A histidine in one of the target's helices sits among several of the antibody's aromatic rings, between a nonpolar patch and a stretch of charged side chains. The target is a WXG100 family type VII secretion target from Microbacteriaceae, and the binder is an antibody Fv. Structures and binding changes alike are computed for each variant, not measured.

Target sequence: MTVADIKASGEALERAHVELVRAGHELEELLRTLDTKVDKLRGAWSGDASDAYERAQREWTALLEEMRRLVADYGRRVHEVDDRYREASRTISQKIWR

Starting design: VH: EVQLVESGGGVVQPGGSLRLSCVASGFTFLRYGMNWVRQAPGKGLEWVAVVAEYTDFKYYAESVRGRFTISRDDSKNTVFLQMDSLRPEDTAIYYCAKDGSSYSFFSGSSYFDHWGQGTLVTVSS VL: QSALTQPASVSGSPGQSITISCTGTSSDVGRFNSVSWYRQHPGEAPKAIIFDVSKRPSGISNRFSGSKFGNTASLTISGLQAEDEADYYCAAYARKNFLLFGGGTKVTVL

The two are predicted to dock like this:
Amino acid sequence: MTVADIKASGEALERAHVELVRAGHELEELLRTLDTKVDKLRGAWSGDASDAYERAQREWTALLEEMRRLVADYGRRVHEVDDRYREASRTISQKIWR
Amino acid sequence: EVQLVESGGGVVQPGGSLRLSCVASGFTFLRYGMNWVRQAPGKGLEWVAVVAEYTDFKYYAESVRGRFTISRDDSKNTVFLQMDSLRPEDTAIYYCAKDGSSYSFFSGSSYFDHWGQGTLVTVSS
Amino acid sequence: QSALTQPASVSGSPGQSITISCTGTSSDVGRFNSVSWYRQHPGEAPKAIIFDVSKRPSGISNRFSGSKFGNTASLTISGLQAEDEADYYCAAYARKNFLLFGGGTKVTVL
């Protein structure tokens, strides 16, 4: 694995990571919209229907938290690759300037 | 060490505009969401806005939506708060605050691990 | 616009333990594990002392602990010291409101 190989794989991983972060924020906005729409409808719901929605929300929240953790784990690997590239680049620059 | 330095506070009349800046150092700026939190004199903390990491997603407290605009310049490690149509109730110390983790969407770790010392905005008639 | 309820004040003697409550709803404290706590000494910026309900940032004494049950989060300060005299704020994620702060609790060391 060369410095160029590390740089190329790091750039590809970072692009994938940025798209996962973007998708996460897009989904968050959709969920906020859903919450707003559900709130408008709850005036007509029975207490049982409202409680069922709250239970569903807790289930969704747990699943989404798991997905966030997986995205975060991926992002840590991307940051580690990027940090190694920066270290390697700095070392090369310092040697050149000597 | 992480440092956040706010500037741009001052005294303005109601209906006026002001632009706050926060210059960050000591961390990889792109990886973290950046926030404004304000505190009216003698009052508690109120979250104002965030601009997300990596992307340009922006979120606002309802009290400022449509009047304030948050933005970031990653090349200058700087976050901005453009405040328009200012009201007396916007009078506060405005703090720049860094997200403590690089992910906060959904129910993530939304907390502020570093804060600036704040800049005072006074809106008086 | 604060949705989180804290007592206005709590006091204790040096060496004692005190607990500050932060009560929200099933849409914030009860739904997400994102409660954080901040200490603010007069004239200073807030400082994070707890995040993710019970985790301590690096450099924060283990005298500070956090927990949550139902819609109520709690901050406990054991071995109370004079420097703990400050204002304390809880915060919680709420999808619609993004981040909510409590009204703050003034801790007095007697």

Numbering runs sequentially along each chain. Antibody residues are marked heavy or light, and unmarked residues belong to the target.

The histidine is H25, and heavy F57, heavy Y59 and heavy F105 surround it. Heavy Y54 and heavy Y103 both meet H17 and V21, while heavy F106 reaches from G24 across to M67. The light chain takes the charged stretch, pairing light R31 with E54, light R95 with E28 and D35, and light K96 with D39. This design begins as the current lead, against which mutations are judged.

## Step 1: CDR-H2 and H3

For the heavy E53T/F57L/F105L variant, the predicted strength of binding shrinks sharply. Both phenylalanines lie against H25 in the current lead, and heavy E53 rests on V21. The variant cannot be placed reliably, so we can only infer that leucine is a poor substitute for a broad, flat ring. The starting design stays.

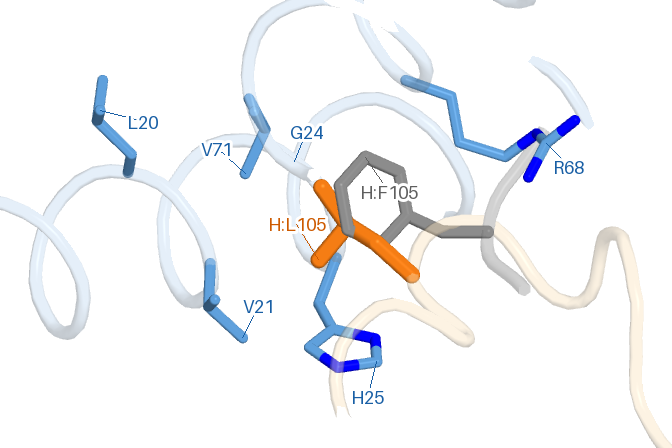
Heavy F105L near target V21, G24 and H25, with the old side chain gray, the new one orange and target residues blue. Throughout, dashed lines are the polar contacts of just the one model drawn; the text goes by what most predictions agree on, which may be fewer bonds.

## Step 2: CDR-H2 and L1

Following heavy E53N/Y54Q and light R31L, the target is expected to be bound far worse than by the current lead. The mutations remove the ring covering V18 and V21 and the positive charge paired with E54. Either loss could matter, but the new pose is too uncertain to read.

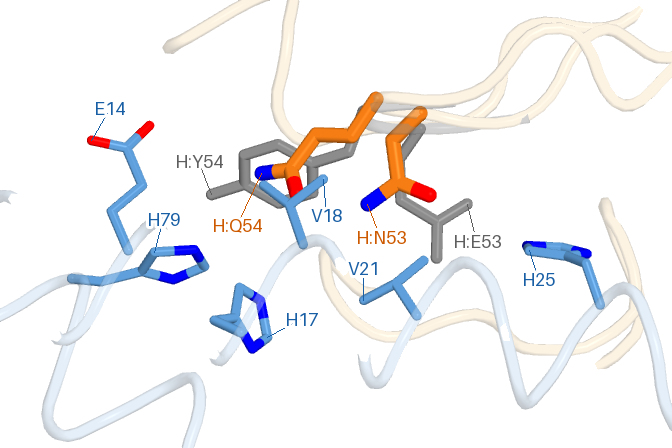
Heavy E53N/Y54Q laid onto the earlier pose, near target H17, V18, V21 and H79.

## Step 3: CDR-H2 and H3

For heavy Y54E/S102T/F106L, the computed verdict is strongly unfavorable. The pose shifts, and heavy E54 hydrogen-bonds to H17 and H79 but gives up the tyrosine's packing on V18 and V21. Heavy L106 keeps G24 but loses L64 and M67, while heavy T102 gains a backbone hydrogen bond to R76. The new polar contacts apparently cannot repay the lost nonpolar ones.

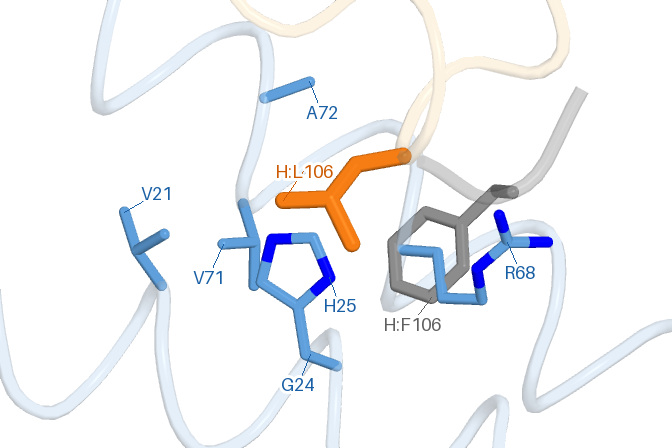
Heavy F106L in the new pose, near target G24, H25 and R68.

## Step 4: Three tyrosines

If we introduce heavy Y54S/Y59F and light Y93H, we see much looser predicted binding. Serine is too small to cover the valines as heavy Y54 does, phenylalanine lacks the hydroxyl that heavy Y59 offers H25, and histidine may not reproduce the bond from light Y93 to E28. No dependable structure emerges to separate these effects.

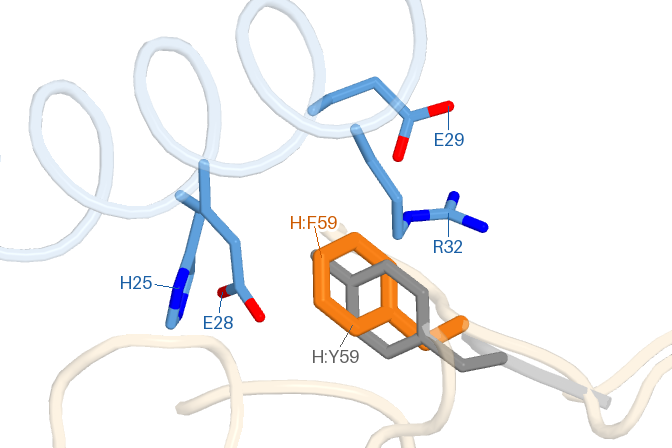
Heavy Y59F near target H25, E29 and R32.

## Step 5: Within CDR-H3

For the heavy Y103F/F106R/S107Y variant, modelled binding weakens. Heavy F103 loses the tyrosine's hydrogen bond to H17. Heavy R106 only grazes E28, where phenylalanine spans both helices, probably because a charge fits that nonpolar patch badly. Heavy Y107 adds packing on L64 and R68, but the set is still discarded.

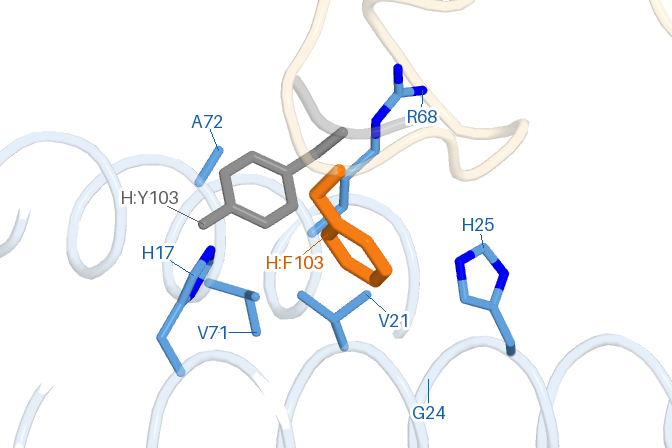
Heavy Y103F near target H17, R68 and V71.

## Step 6: CDR-H2 and H3

Following heavy T55Y/F57Y/F105M, the target is predicted to be bound worse than by the current lead. The new tyrosines hydrogen-bond to E19 and E26. However, heavy M105 trades the ring's broad packing for contact with V71 and a backbone bond to H25, and heavy Y59 switches its bond from H25 to E29. Disturbance around H25 may outweigh the additions.

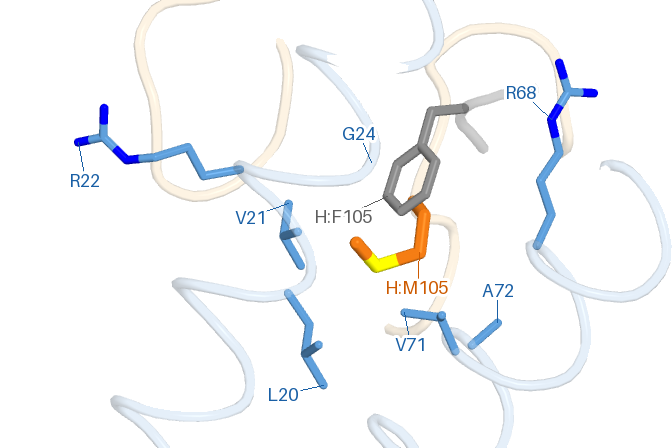
Heavy F105M in the new pose, near target V21, G24 and V71.

## Step 7: CDR-H1, H2 and L1

For heavy R31Y/Y54T with light S26R, the predicted verdict is favorable. Where serine hardly reaches E54, light R26 lies against it and forms a salt bridge with D51, a natural match for this acidic stretch. Heavy T54 keeps V18 and V21, plausibly through its methyl group, and heavy T55 gains a hydrogen bond to H25. Heavy Y31 gives up H79 and only brushes G75. No one mutation can claim the gain, and all three pass into the current lead.

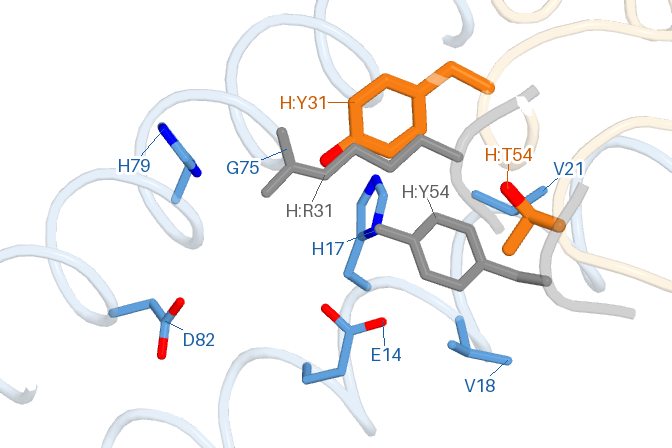
Heavy R31Y/Y54T near target V18, V21, G75 and H79.

## Step 8: CDR-H2, H3 and L1

If we introduce heavy F57M/F106Y and light R26S, we expect much looser binding. Heavy M57 retains H25 but drops E26 and E29. Heavy Y106 leaves V21, G24, M67 and V71 for E28 and L64, perhaps because its hydroxyl is costly to bury. Light S26 also forfeits the D51 salt bridge.

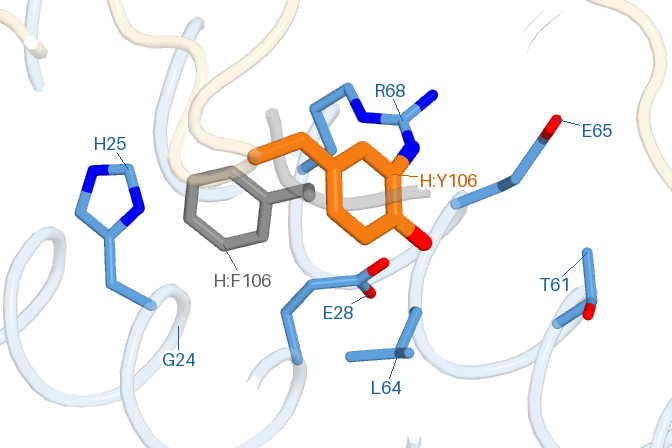
Heavy F106Y near target E28, L64 and R68.

## Step 9: CDR-H2 and L1

For the variant with heavy T54Y/F57Y and light R26S, computed binding strength falls steeply. Heavy Y54 regains its bond to H79, while heavy Y57 exchanges E26 and E29 for R22. The salt bridges from light R26 to D51 and light R31 to E54 disappear, as does the bond from heavy T55 to H25. Those losses seem to exceed anything the restored ring provides.

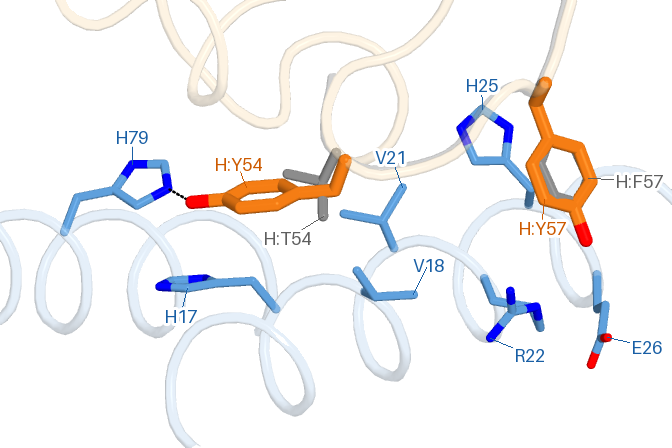
Heavy T54Y/F57Y in the new pose, near target V18, R22, H25 and H79.

## Step 10: CDR-H3 and L1

Following heavy Y103F and light R26S/R31Y, the target is modelled as bound far worse than by the current lead. Removing both arginines removes their salt bridges to D35, D51 and E54, and light Y31 settles on T61 instead. The pose shifts, and heavy F103 touches H17 without bonding to it. Lost charge pairing is a likely contributor.

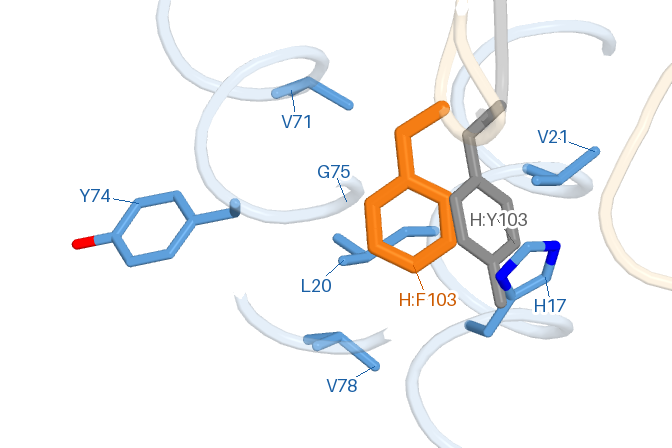
Heavy Y103F in the new pose, near target H17, V21, G75 and V78.

## Step 11: CDR-H2 and H3

For heavy E53A/T55S/Y103F, the modelled verdict is unfavorable. In the current lead, heavy E53 and heavy T55 hydrogen-bond to H25, and heavy Y103 to H17. None of the replacements keeps its bond. Serine still has a hydroxyl, which suggests that threonine's methyl group helps hold that hydroxyl in position.

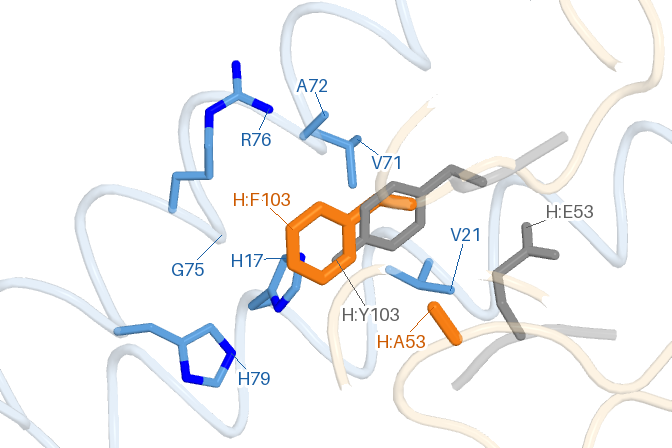
Heavy E53A/Y103F near target H17, V21 and A72.

## Step 12: CDR-H3 and L1

If we introduce heavy S107E and light R26Y/F32A, the prediction is much looser binding. With no trustworthy pose, the old contacts are our only guide. Heavy S107 hydrogen-bonds to E65, so glutamate there would probably face a like charge. The light mutations remove the partner of D51 and the ring resting on T61.

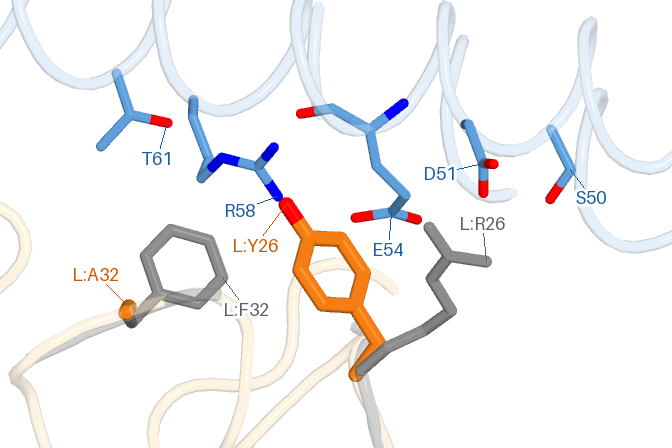
Light R26Y/F32A laid onto the earlier pose, near target D51, E54 and T61.

## Step 13: CDR-H3, L1 and L3

For the variant with heavy F105N and light R26K/Y93N, predicted binding strength drops greatly. Heavy N105 only skims H25, which the ring had covered, and light N93 appears too short to inherit the bond to E28. Light K26 keeps its charge and its contact with E54, but not the bridge to D51.

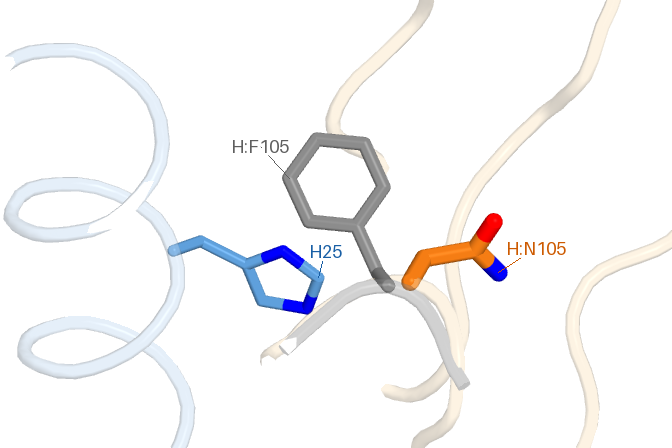
Heavy F105N beside target H25.

## Step 14: Three light-chain charges

Following light R26S/R95G/K96L, the target is expected to be bound far worse than by the current lead. The original residues pair with D51, E28 and D39, respectively, and light R95 also hydrogen-bonds to Q57 and T61. The variant's placement is unresolved, but stripping positive charge from loops that face acidic residues is a plausible cause.

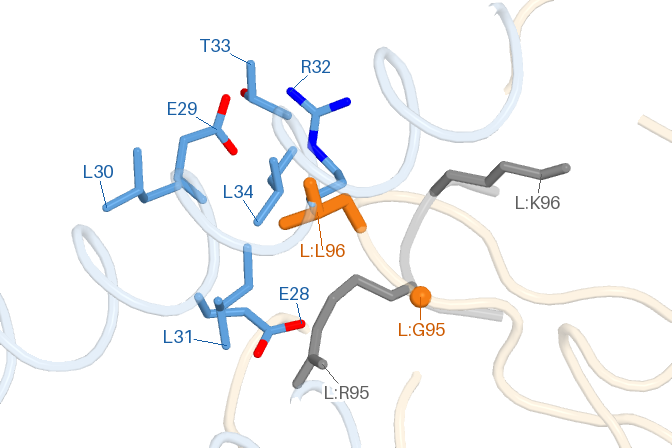
Light R95G/K96L laid onto the earlier pose, near target E28, L31 and R32.

## Step 15: CDR-H2 and L1

For heavy T54I/Y59F with light R26K, the computed verdict is favorable. Heavy I54 meets V18 and V21 as threonine does, but a wholly nonpolar side chain may suit the valines better. Heavy F59 stays on R32, and the hydroxyl it sheds has no target bond in the step 7 design. Light K26 trades D51 and E54 for a hydrogen bond to S50, and heavy F105 gains contact with E29.

These modest changes do not fully explain the gain. Heavy Y59F and light R26K also appear in the losing sets of steps 4 and 13, so a group's result need not apply to each member. All three mutations join the current lead.

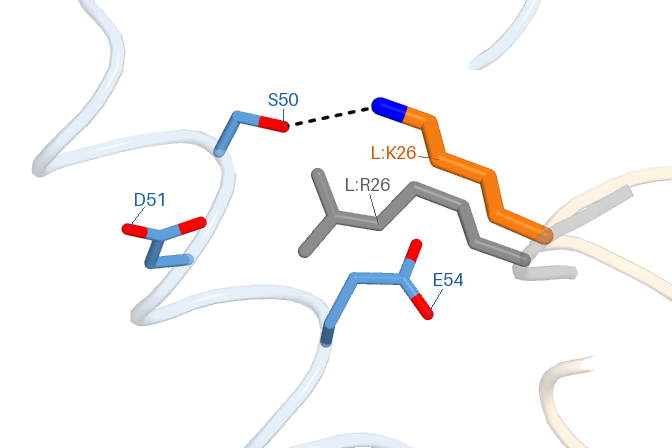
Light R26K near target S50, D51 and E54.

## Step 16: CDR-H3 and L3

If we introduce heavy Y103M/S107F and light F98L, we see much looser modelled binding. Heavy Y103 bonds to H17 and lies across V21, R68, V71 and A72, a dual role that methionine is unlikely to fill. Heavy F107 lacks serine's hydroxyl for E65, whereas light F98 has only a glancing contact with R32 to lose. The new arrangement is too uncertain to check this reading.

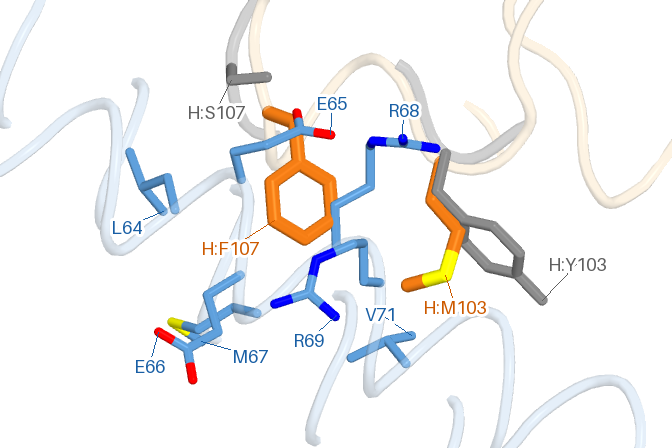
Heavy Y103M/S107F laid onto the earlier pose, near target E65, R68 and V71.

## Step 17: CDR-H2, H3 and L1

For the variant with heavy F59L/S107G and light K26F, the expected strength of binding shrinks. Heavy L59 loses the ring's contact with R32, heavy G107 loses the bond to E65, and heavy E53 lets go of H25. Light F26 exchanges the S50 bond for packing along E54, Q57 and R58, which apparently does not compensate.

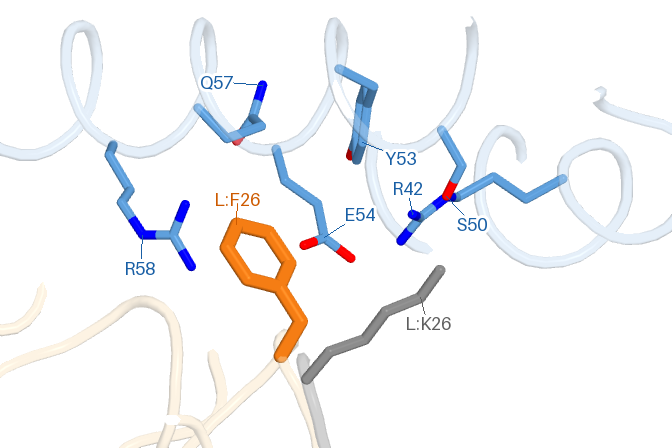
Light K26F near target S50, E54, Q57 and R58.

## Step 18: CDR-H2, H3 and L3

Following heavy I54N/S102M and light F98Q, the target is predicted to be bound far worse than by the current lead. Asparagine would put a polar amide against V18 and V21, and methionine adds bulk where heavy S102 makes a backbone hydrogen bond with R68. Light Q98 replaces a ring at the fringe of the interface. Without a credible pose, the cause remains open.

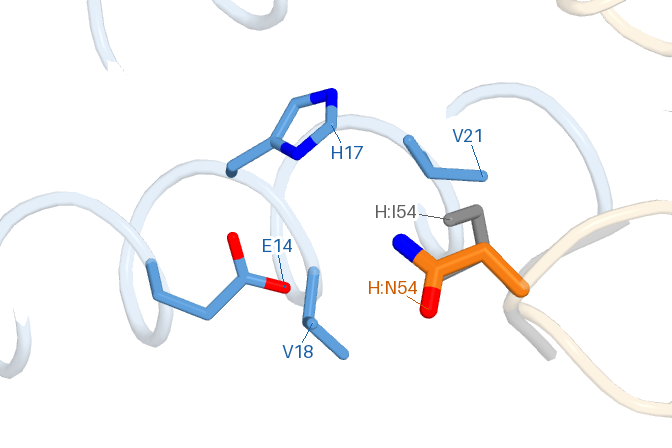
Heavy I54N laid onto the earlier pose, near target H17, V18 and V21.

## What the target wants

The best design overall comes from step 15. It differs from the start by heavy R31Y/Y54I/Y59F and light S26K, and is predicted to bind better, with a confidently modelled interface.

Final design: VH: EVQLVESGGGVVQPGGSLRLSCVASGFTFLYYGMNWVRQAPGKGLEWVAVVAEITDFKFYAESVRGRFTISRDDSKNTVFLQMDSLRPEDTAIYYCAKDGSSYSFFSGSSYFDHWGQGTLVTVSS VL: QSALTQPASVSGSPGQSITISCTGTKSDVGRFNSVSWYRQHPGEAPKAIIFDVSKRPSGISNRFSGSKFGNTASLTISGLQAEDEADYYCAAYARKNFLLFGGGTKVTVL

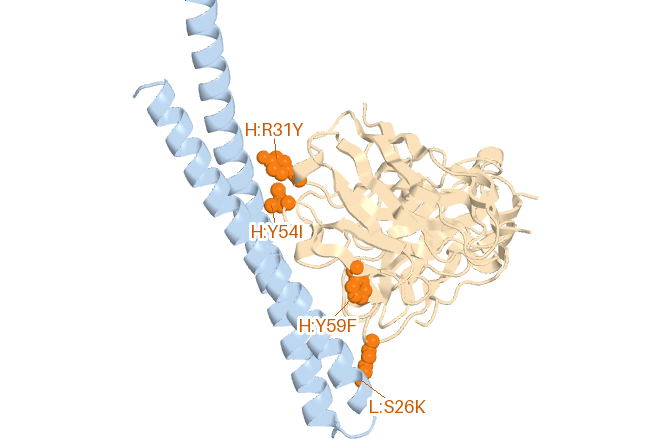
The final complex, with the target pale blue, the binder pale orange and side chains that differ from the start as orange spheres.

Because mutations always arrive in groups, preferences at single positions are inferences. On the nonpolar patch, the predictions favor heavy F106 against V21, G24, M67 and V71, with heavy Y103 alongside offering its hydroxyl to H17. Heavy position 54 does best with a compact, branched side chain on V18 and V21, isoleucine in the best design. Around H25, they favor rings at heavy F57 and heavy F105 and hydrogen bonds from heavy E53 and heavy T55. Heavy position 59 suits a ring against R32, and heavy S107 supplies a small hydroxyl for E65.

On the acidic stretch, the predictions favor positive charge: light R31 for D35 and E54, light R95 for E28, light K96 for D39, and lysine or arginine at light position 26. Light Y93 adds a hydrogen bond to E28. They disfavor designs that replace the CDR-H3 rings, put strongly polar side chains against the valines, set an acid opposite E65 or remove the light chain's positive charges, even when new contacts form elsewhere.